Student: A tryptophan sits on a strand of the target site, near several charged side chains. The target is a DUF6933 domain-containing protein from Actinomycetes: MMIVRATAKVLTAIRQRPDQLPTLPPTGDDWYLHLAWLRARKCLLLTHADTLFSVFIPDIRVHDLRPPGPLLVARIHAALDAADLPTDALGELDPDTVALAKTLDRRVRGVMNDHLYTVEHLLDHHSIGIDPDRPGITAPDTLDLIHRHLRRTINSPTGYTQPIDAIRARLTT

The starting minibinder, our first reference, is: MTAADRALLRRLRALARRKNQDVSVIPAAGPGEKDRFKAHDLGDPDPDNDQITFSLLDLRAYLEDLQ

Here is the predicted structure of the unmutated complex.
């Protein structure tokens, strides 16, 4: 079972009332999901609670979240594969059994805010989504650029761990 | 912010009120940076859900997409 901790903007978009969600205890393998509007398109950010490993998903449609499992698992698998990591490196990923819950950890939400600020800055600096003759927010090179920055050093409780190093540490224990 | 941006923001604040959203401005931190915006759903008691910020045009897209 994959636990997806959705922000209020995700829950609103899929018309899920927060008071109808189960109370689930936090796990290190929770995935935090946020919905952002970038260049007038709906985009998703996923962040793994324990490692802060993040996946950006550009230009989604709300029906892709009904149900969310197939999209989210496919994009997490692609991100893990691109990083040469096993598909189970960040917990069980079952597209057919997703449990929605509210977000809990303010640290993870803070990281997600920092990530979206970085994405907006990258889009501006590279004129992405402005010039019709240039790659847009959905271009593979744009996605690669974004993911390269999301995987740099992140403030953690220790202040020094990149998400990839956190994943490798989990795999060796 | 330009005069056009202020006019747009006024219209967006009116739209936000109709959709039960409170809009706040985060002024640019320095030269060459742009103002950012938050939208708080007045029906949502969790203030941490409002930490995500928007550009002015992305705020418009968000508010126009609300049901």
């Amino acid at each position: 079972m994959m636990i997806v901790r959705a922000t209020a903007k995700v829950l609103t978009a899929i018309r899920q009332r927060p008071d109808q969600l189960p109370t689930l205890p936090p796990t290190g393998d929770d995935w935090y999901l946020h919905l952002a509007w970038l260049r007038a398109r709906k985009c998703l950010l996923l962040t793994h609670a324990d490692t802060l490993f993040s996946v950006f998903i550009p230009d989604i449609r709300v029906h892709d979240l009904r149900p969310p499992g197939p999209l989210l698992v496919a994009r997490i698998h692609a991100a893990l594969d691109a990083a040469d990591l096993p598909t189970d490196a960040l917990g069980e990923l079952d597209p057919d059994t997703v449990a929605l819950a509210k977000t809990l950890d303010r640290r993870v939400r803070g990281v997600m805010n920092d990530h979206l600020y970085t994405v907006e800055h990258l889009l501006d600096h590279h004129s992405i989504g402005i010039d019709p003759d240039r790659p847009g927010i959905t271009a593979p090179d744009t996605l690669d650029l974004i993911h390269r920055h999301l995987r740099r050093t992140i403030n953690s409780p220790t202040g020094y761990t990149q998400p990839i190093d956190a994943i490798r540490a989990r795999l060796t224990t | 912010m330009t005069a056009a941006d202020r006019a747009l923001l006024r219209r967006l604040r009116a739209l936000a009120r109709r959709k039960n959203q409170d809009v706040s401005v985060i002024p640019a931190a320095g030269p060459g940076e742009k103002d950012r915006f938050k939208a708080h759903d007045l029906g949502d008691p969790d203030p941490d859900n409002d930490q995500i910020t928007f550009s002015l045009l992305d705020l418009r897209a968000y508010l126009e997409d609300l049901q």

Tutor: Every structure and binding outcome here is computed rather than measured.

Student: Binder N49 rests on target A8, and Q51 grazes target N113. Tell me what N to H at position 49 with Q to D at position 51 does to affinity.

Tutor: Predicted affinity is about unchanged, so the reference stays. D51 forms a salt bridge with target R109, but weaker contact with target R39 and A40 may offset it.

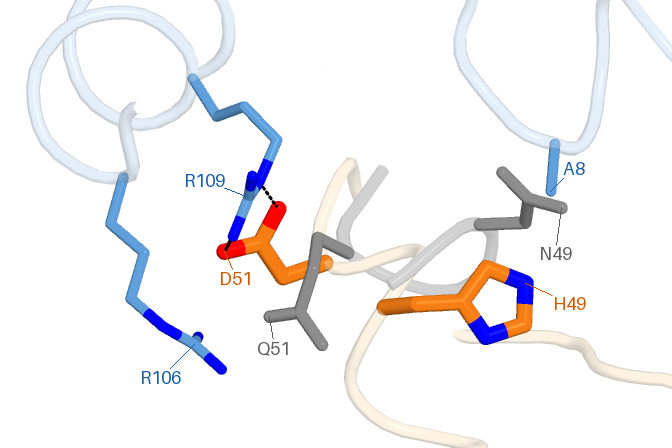
N to H at position 49 and Q to D at position 51 near target A8 and R109, with the old binder overlaid on the new pose (old side chains gray, new orange, target blue). Only one of the repeated predictions is pictured each time, with dashes for its possible hydrogen bonds; the text goes by what most predictions agree on, which may be fewer bonds.

Student: Binder D65 pairs with target K42. How would a candidate with D to L at position 65 fare?

Tutor: Likely worse than the reference, with no reliable binding position. Leucine cannot form that salt bridge, which probably helps anchor the helix.

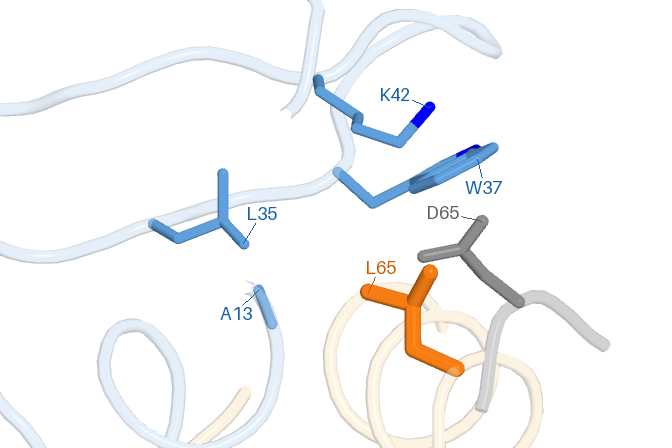
D to L at position 65, with target W37 and K42.

Student: Binder E33 brushes target Y117, and A39 has a backbone hydrogen bond to target K9. Is it correct that E to A at position 33 with A to K at position 39 outperforms the reference?

Tutor: Incorrect; it is predicted to underperform, and its placement is uncertain. The new lysine might repel K9, but neither mutation is isolated.

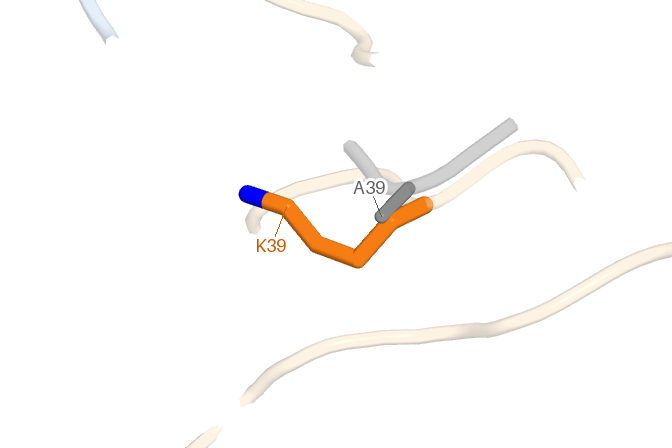
A to K at position 39, with no target residue close enough to draw.

Student: Binder N49 touches target A8, and A61 lies against target W37 and A40. True or false: N to S at position 49 with A to D at position 61 weakens binding.

Tutor: True, as predicted, and no convincing complex emerges. A charge may suit that nonpolar patch poorly, though serine could contribute.

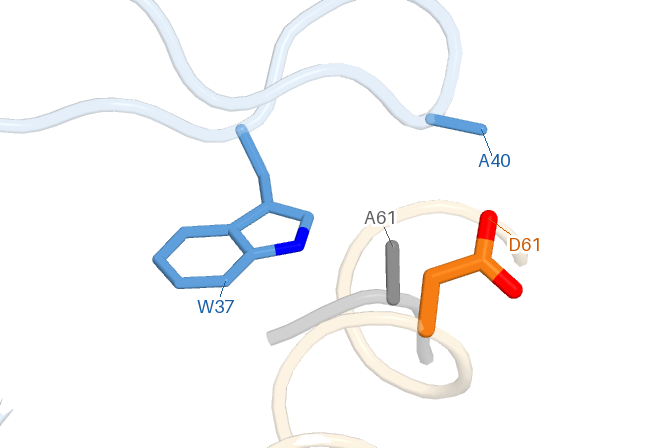
A to D at position 61, with target W37 and A40.

Student: Binder Y62 leans on target K9 and W37. With Y to H at position 62 and N to Q at position 49, beside target A8, does the binder attach better?

Tutor: No, it is expected to attach less well, with no dependable pose. Smaller, more polar histidine may cover W37 poorly, but the mutations' effects are inseparable.

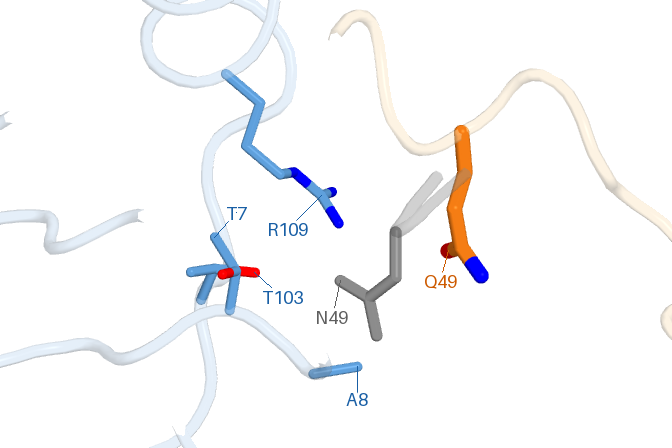
N to Q at position 49, overlaid on the earlier pose near target A8 and R109.

Student: Binder S55 only skims target E120. Does S to K at position 55 undermine what the reference does well?

Tutor: No, it builds on it in the prediction and becomes the reference. K55 lies along E120 and forms a salt bridge with target D124. Matching this acidic patch apparently outweighs approaching positive target R39 and losing binder D48's pairing with target R106.

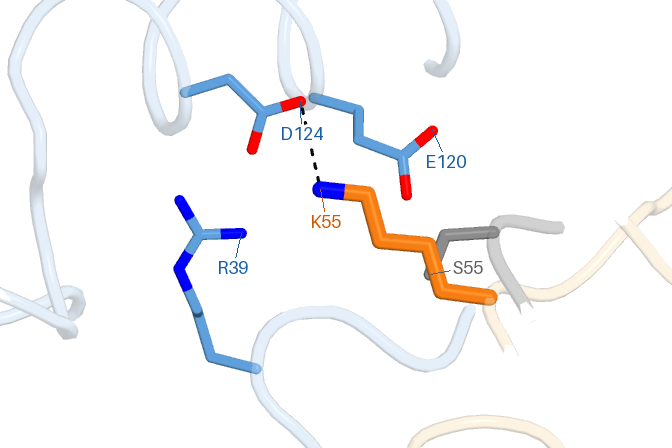
S to K at position 55, with target R39, E120 and D124.

Student: Binder R36 pairs with target E120, Q51 grazes target N113, and F54 contacts target K9 and W37. What do R to F at position 36, Q to H at position 51 and F to A at position 54 do to affinity?

Tutor: They lower predicted affinity sharply, leaving no credible pose. Removing both a salt bridge and an interface ring is plausibly costly, though no single mutation can be blamed.

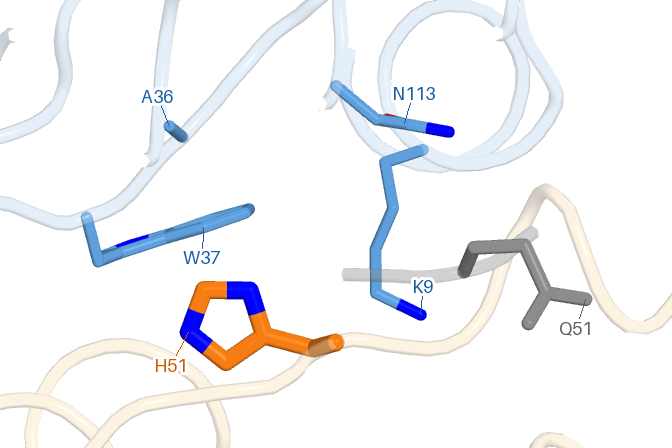
Q to H at position 51, overlaid on the earlier pose near target K9, W37 and N113.

Student: Binder D44 hardly reaches target A8. How would D to Y at position 44 fare?

Tutor: Likely better, and it becomes the reference. Y44 settles against target L11, T12 and P18 and hydrogen-bonds to the backbone of L11 and Q16, while binder D41 bonds to T12. Tyrosine's reach and hydroxyl seem to engage surface that aspartate misses.

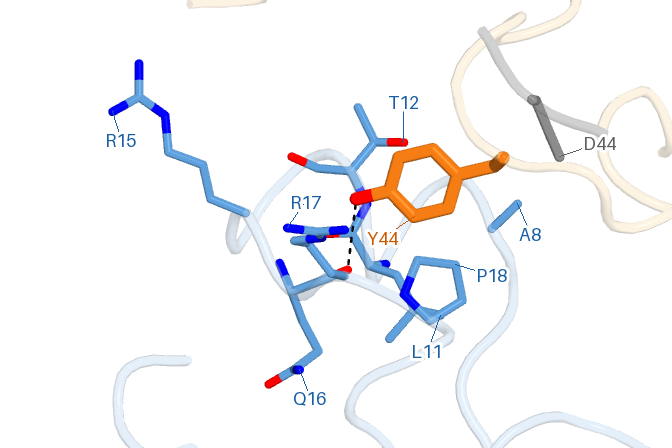
D to Y at position 44, with target L11, T12, Q16 and P18.

Student: Binder R36 still pairs with target E120, and Q51 brushes target N113. Is it correct that R to Q at position 36 with Q to M at position 51 outperforms the reference?

Tutor: Incorrect; the prediction is worse. M51 meets target H34 and R109, but neutral Q36 scarcely reaches E120. In this pose, the lost salt bridge may outweigh the new packing.

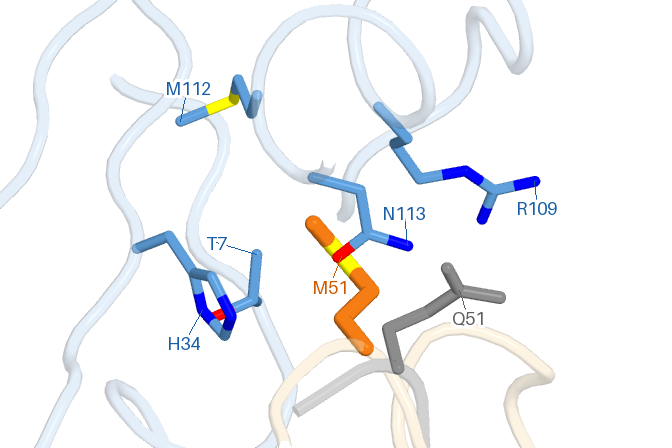
Q to M at position 51, with target H34, R109 and N113.

Student: Binder K55 contacts target E120 and D124. True or false: K to L at position 55 weakens binding.

Tutor: True, predicted binding becomes far weaker. Leucine just grazes E120 and loses the D124 salt bridge, suggesting that charge matters here more than bulk.

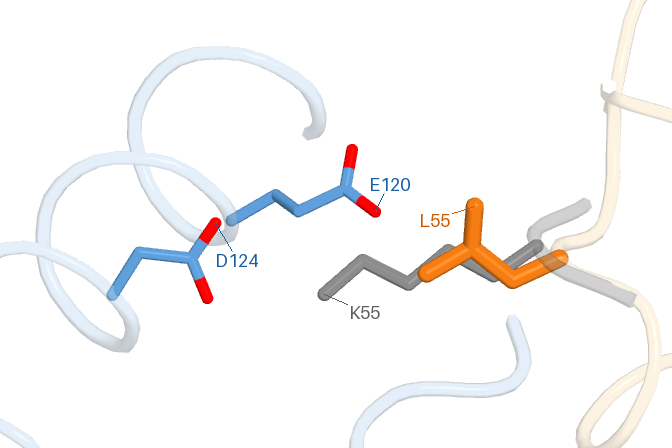
K to L at position 55, with target E120 and D124.

Student: Binder E33 now has no lasting target contact. After E to D at position 33, does the binder attach better?

Tutor: No, about as before by prediction, so the reference stays. D33 also makes no stable contact, which probably explains the indifference.

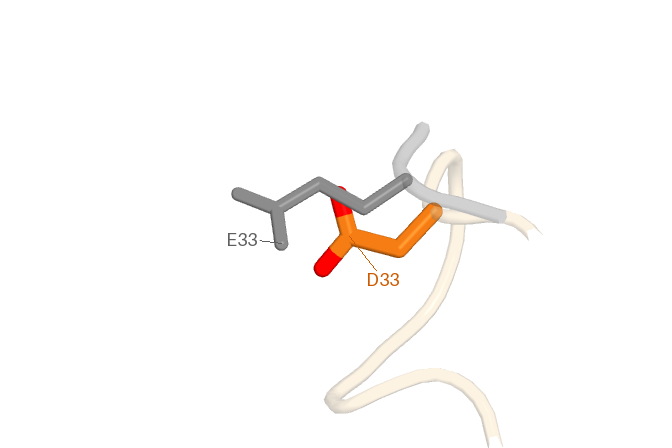
E to D at position 33, with no target residue near enough to show.

Student: Binder D41 hydrogen-bonds to target T12, while D58 touches target W37 and bonds to the backbone of target A40. Does D to G at position 41 with D to W at position 58 undermine the reference?

Tutor: Yes, severely in the prediction, and no trustworthy pose remains. Tryptophan may crowd the target's loop and glycine may loosen the binder's strand; either could be responsible.

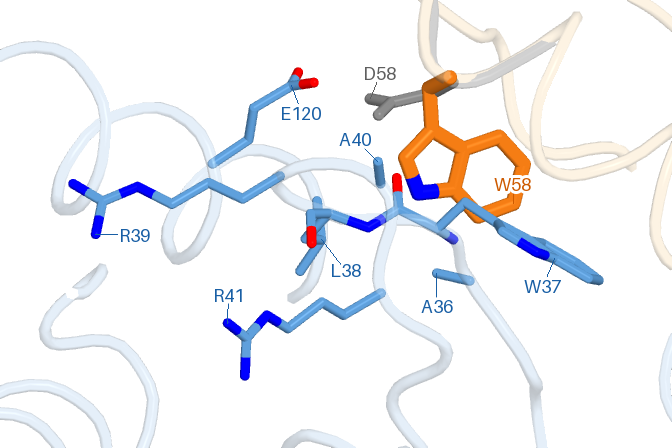
D to W at position 58, overlaid on the earlier pose near target W37, R39 and A40.

Student: Binder D22 and T53 lack steady target contacts, and R36 pairs with target E120. Tell me what D to S at position 22, R to K at position 36 and T to V at position 53 do to affinity.

Tutor: They raise predicted affinity, giving a new reference. S22 and K36 make no firm contact, and V53 only brushes target W37. The pose shifts, bringing binder Q51 onto target K9 and W37, and binder F54 onto target L38. That repacking may help, but its cause is unclear.

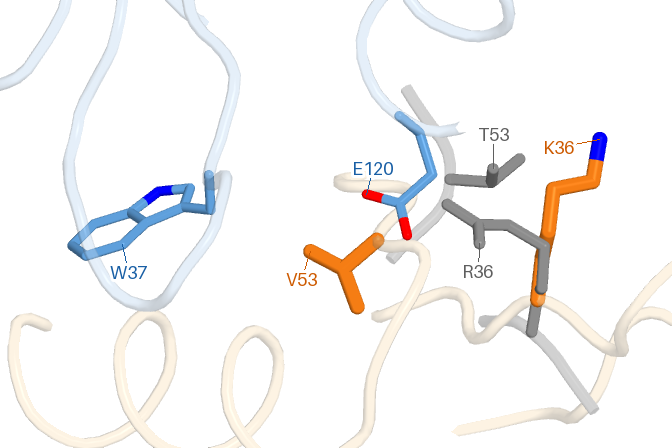
R to K at position 36 and T to V at position 53, with target W37 and E120.

Student: Binder Y62 hydrogen-bonds to target K9 and touches target W37; Q51 contacts both. How would Q to M at position 51 with Y to F at position 62 fare?

Tutor: Likely better, and both mutations carry forward. M51 keeps its partners, F62 stays on W37, and binder D50 gains a backbone hydrogen bond to K9. A less polar covering may suit W37. Unlike in the earlier methionine candidate, position 51 now faces that ring.

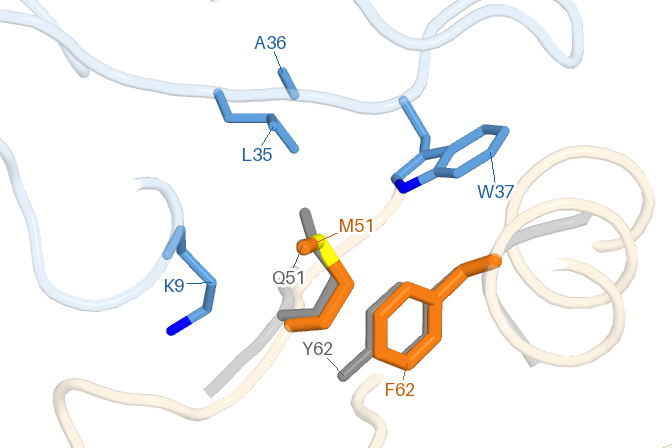
Q to M at position 51 and Y to F at position 62, with target K9 and W37.

Student: Binder M51 contacts target K9 and W37, K55 pairs with target E120 and D124, and A61 touches target W37 and A40. Is it correct that M to V at position 51, K to V at position 55 and A to H at position 61 together outperform the reference?

Tutor: Incorrect; the prediction is far worse. V51 keeps its partners, but V55 forms no salt bridges and H61 leaves W37. The leucine result makes the missing charge a likely contributor.

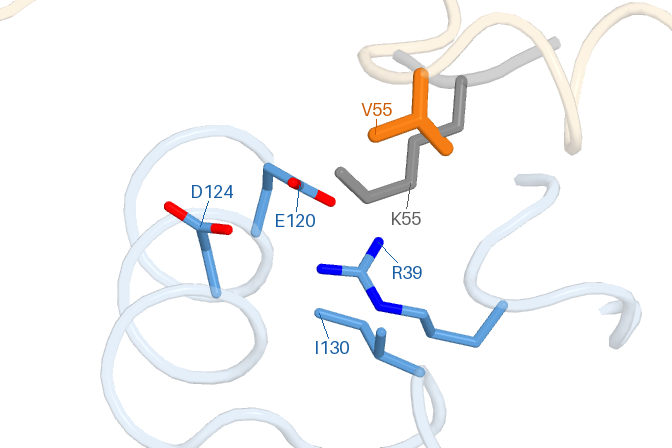
K to V at position 55, with target R39, E120 and D124.

Student: Binder F62 rests on target W37. True or false: F to W at position 62 weakens binding.

Tutor: True, it is predicted to be much weaker. W62 still meets W37, but binder D50 loses its bond to target K9. The larger ring may disturb the fit, though the contacts hardly explain so large a drop.

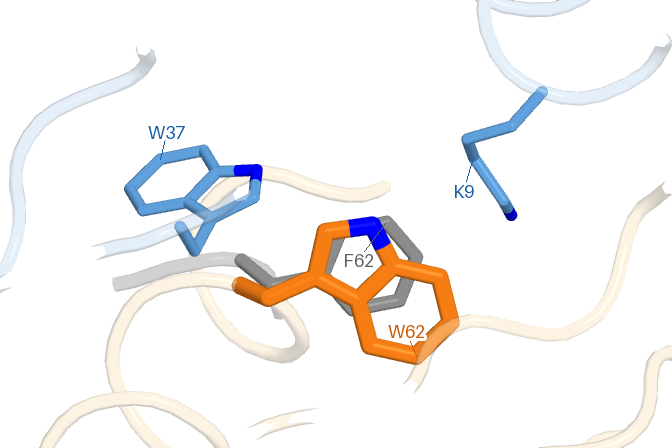
F to W at position 62, with target K9 and W37.

Student: Which design is best overall?

Tutor: The reference carrying S22, K36, Y44, M51, V53, K55 and F62. It is predicted to bind far better than the start, with a confidently modelled interface: MTAADRALLRRLRALARRKNQSVSVIPAAGPGEKDKFKAHDLGYPDPDNDMIVFKLLDLRAFLEDLQ

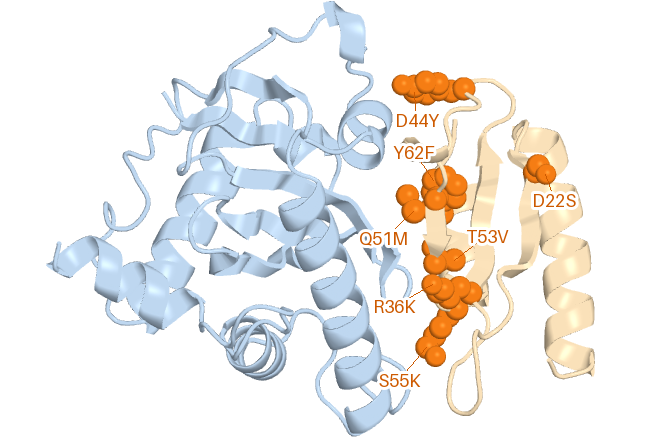
The final complex, with the target pale blue, the binder pale orange and side chains differing from the start as orange spheres.

Student: What does this target want from a binder?

Tutor: The predictions favor surrounding target W37 with nonpolar binder side chains: methionine at 51, small alanine at 61 and phenylalanine at 62. Binder F54 covers target L38, L116 and Y117, while the binder backbone at 48 to 50 hydrogen-bonds to target K9. Tyrosine at 44 helps in the earlier pose but is not among the final contacts.

They also favor lysine at 55 for target E120 and D124, aspartate at 65 for target K42, and aspartate at 58 for the backbone of target R39 and A40. They disfavor nonpolar replacements at 55 or 65 and tryptophan at 62. Larger residues at 58 or 61 also look risky, though that evidence comes only from combined mutations.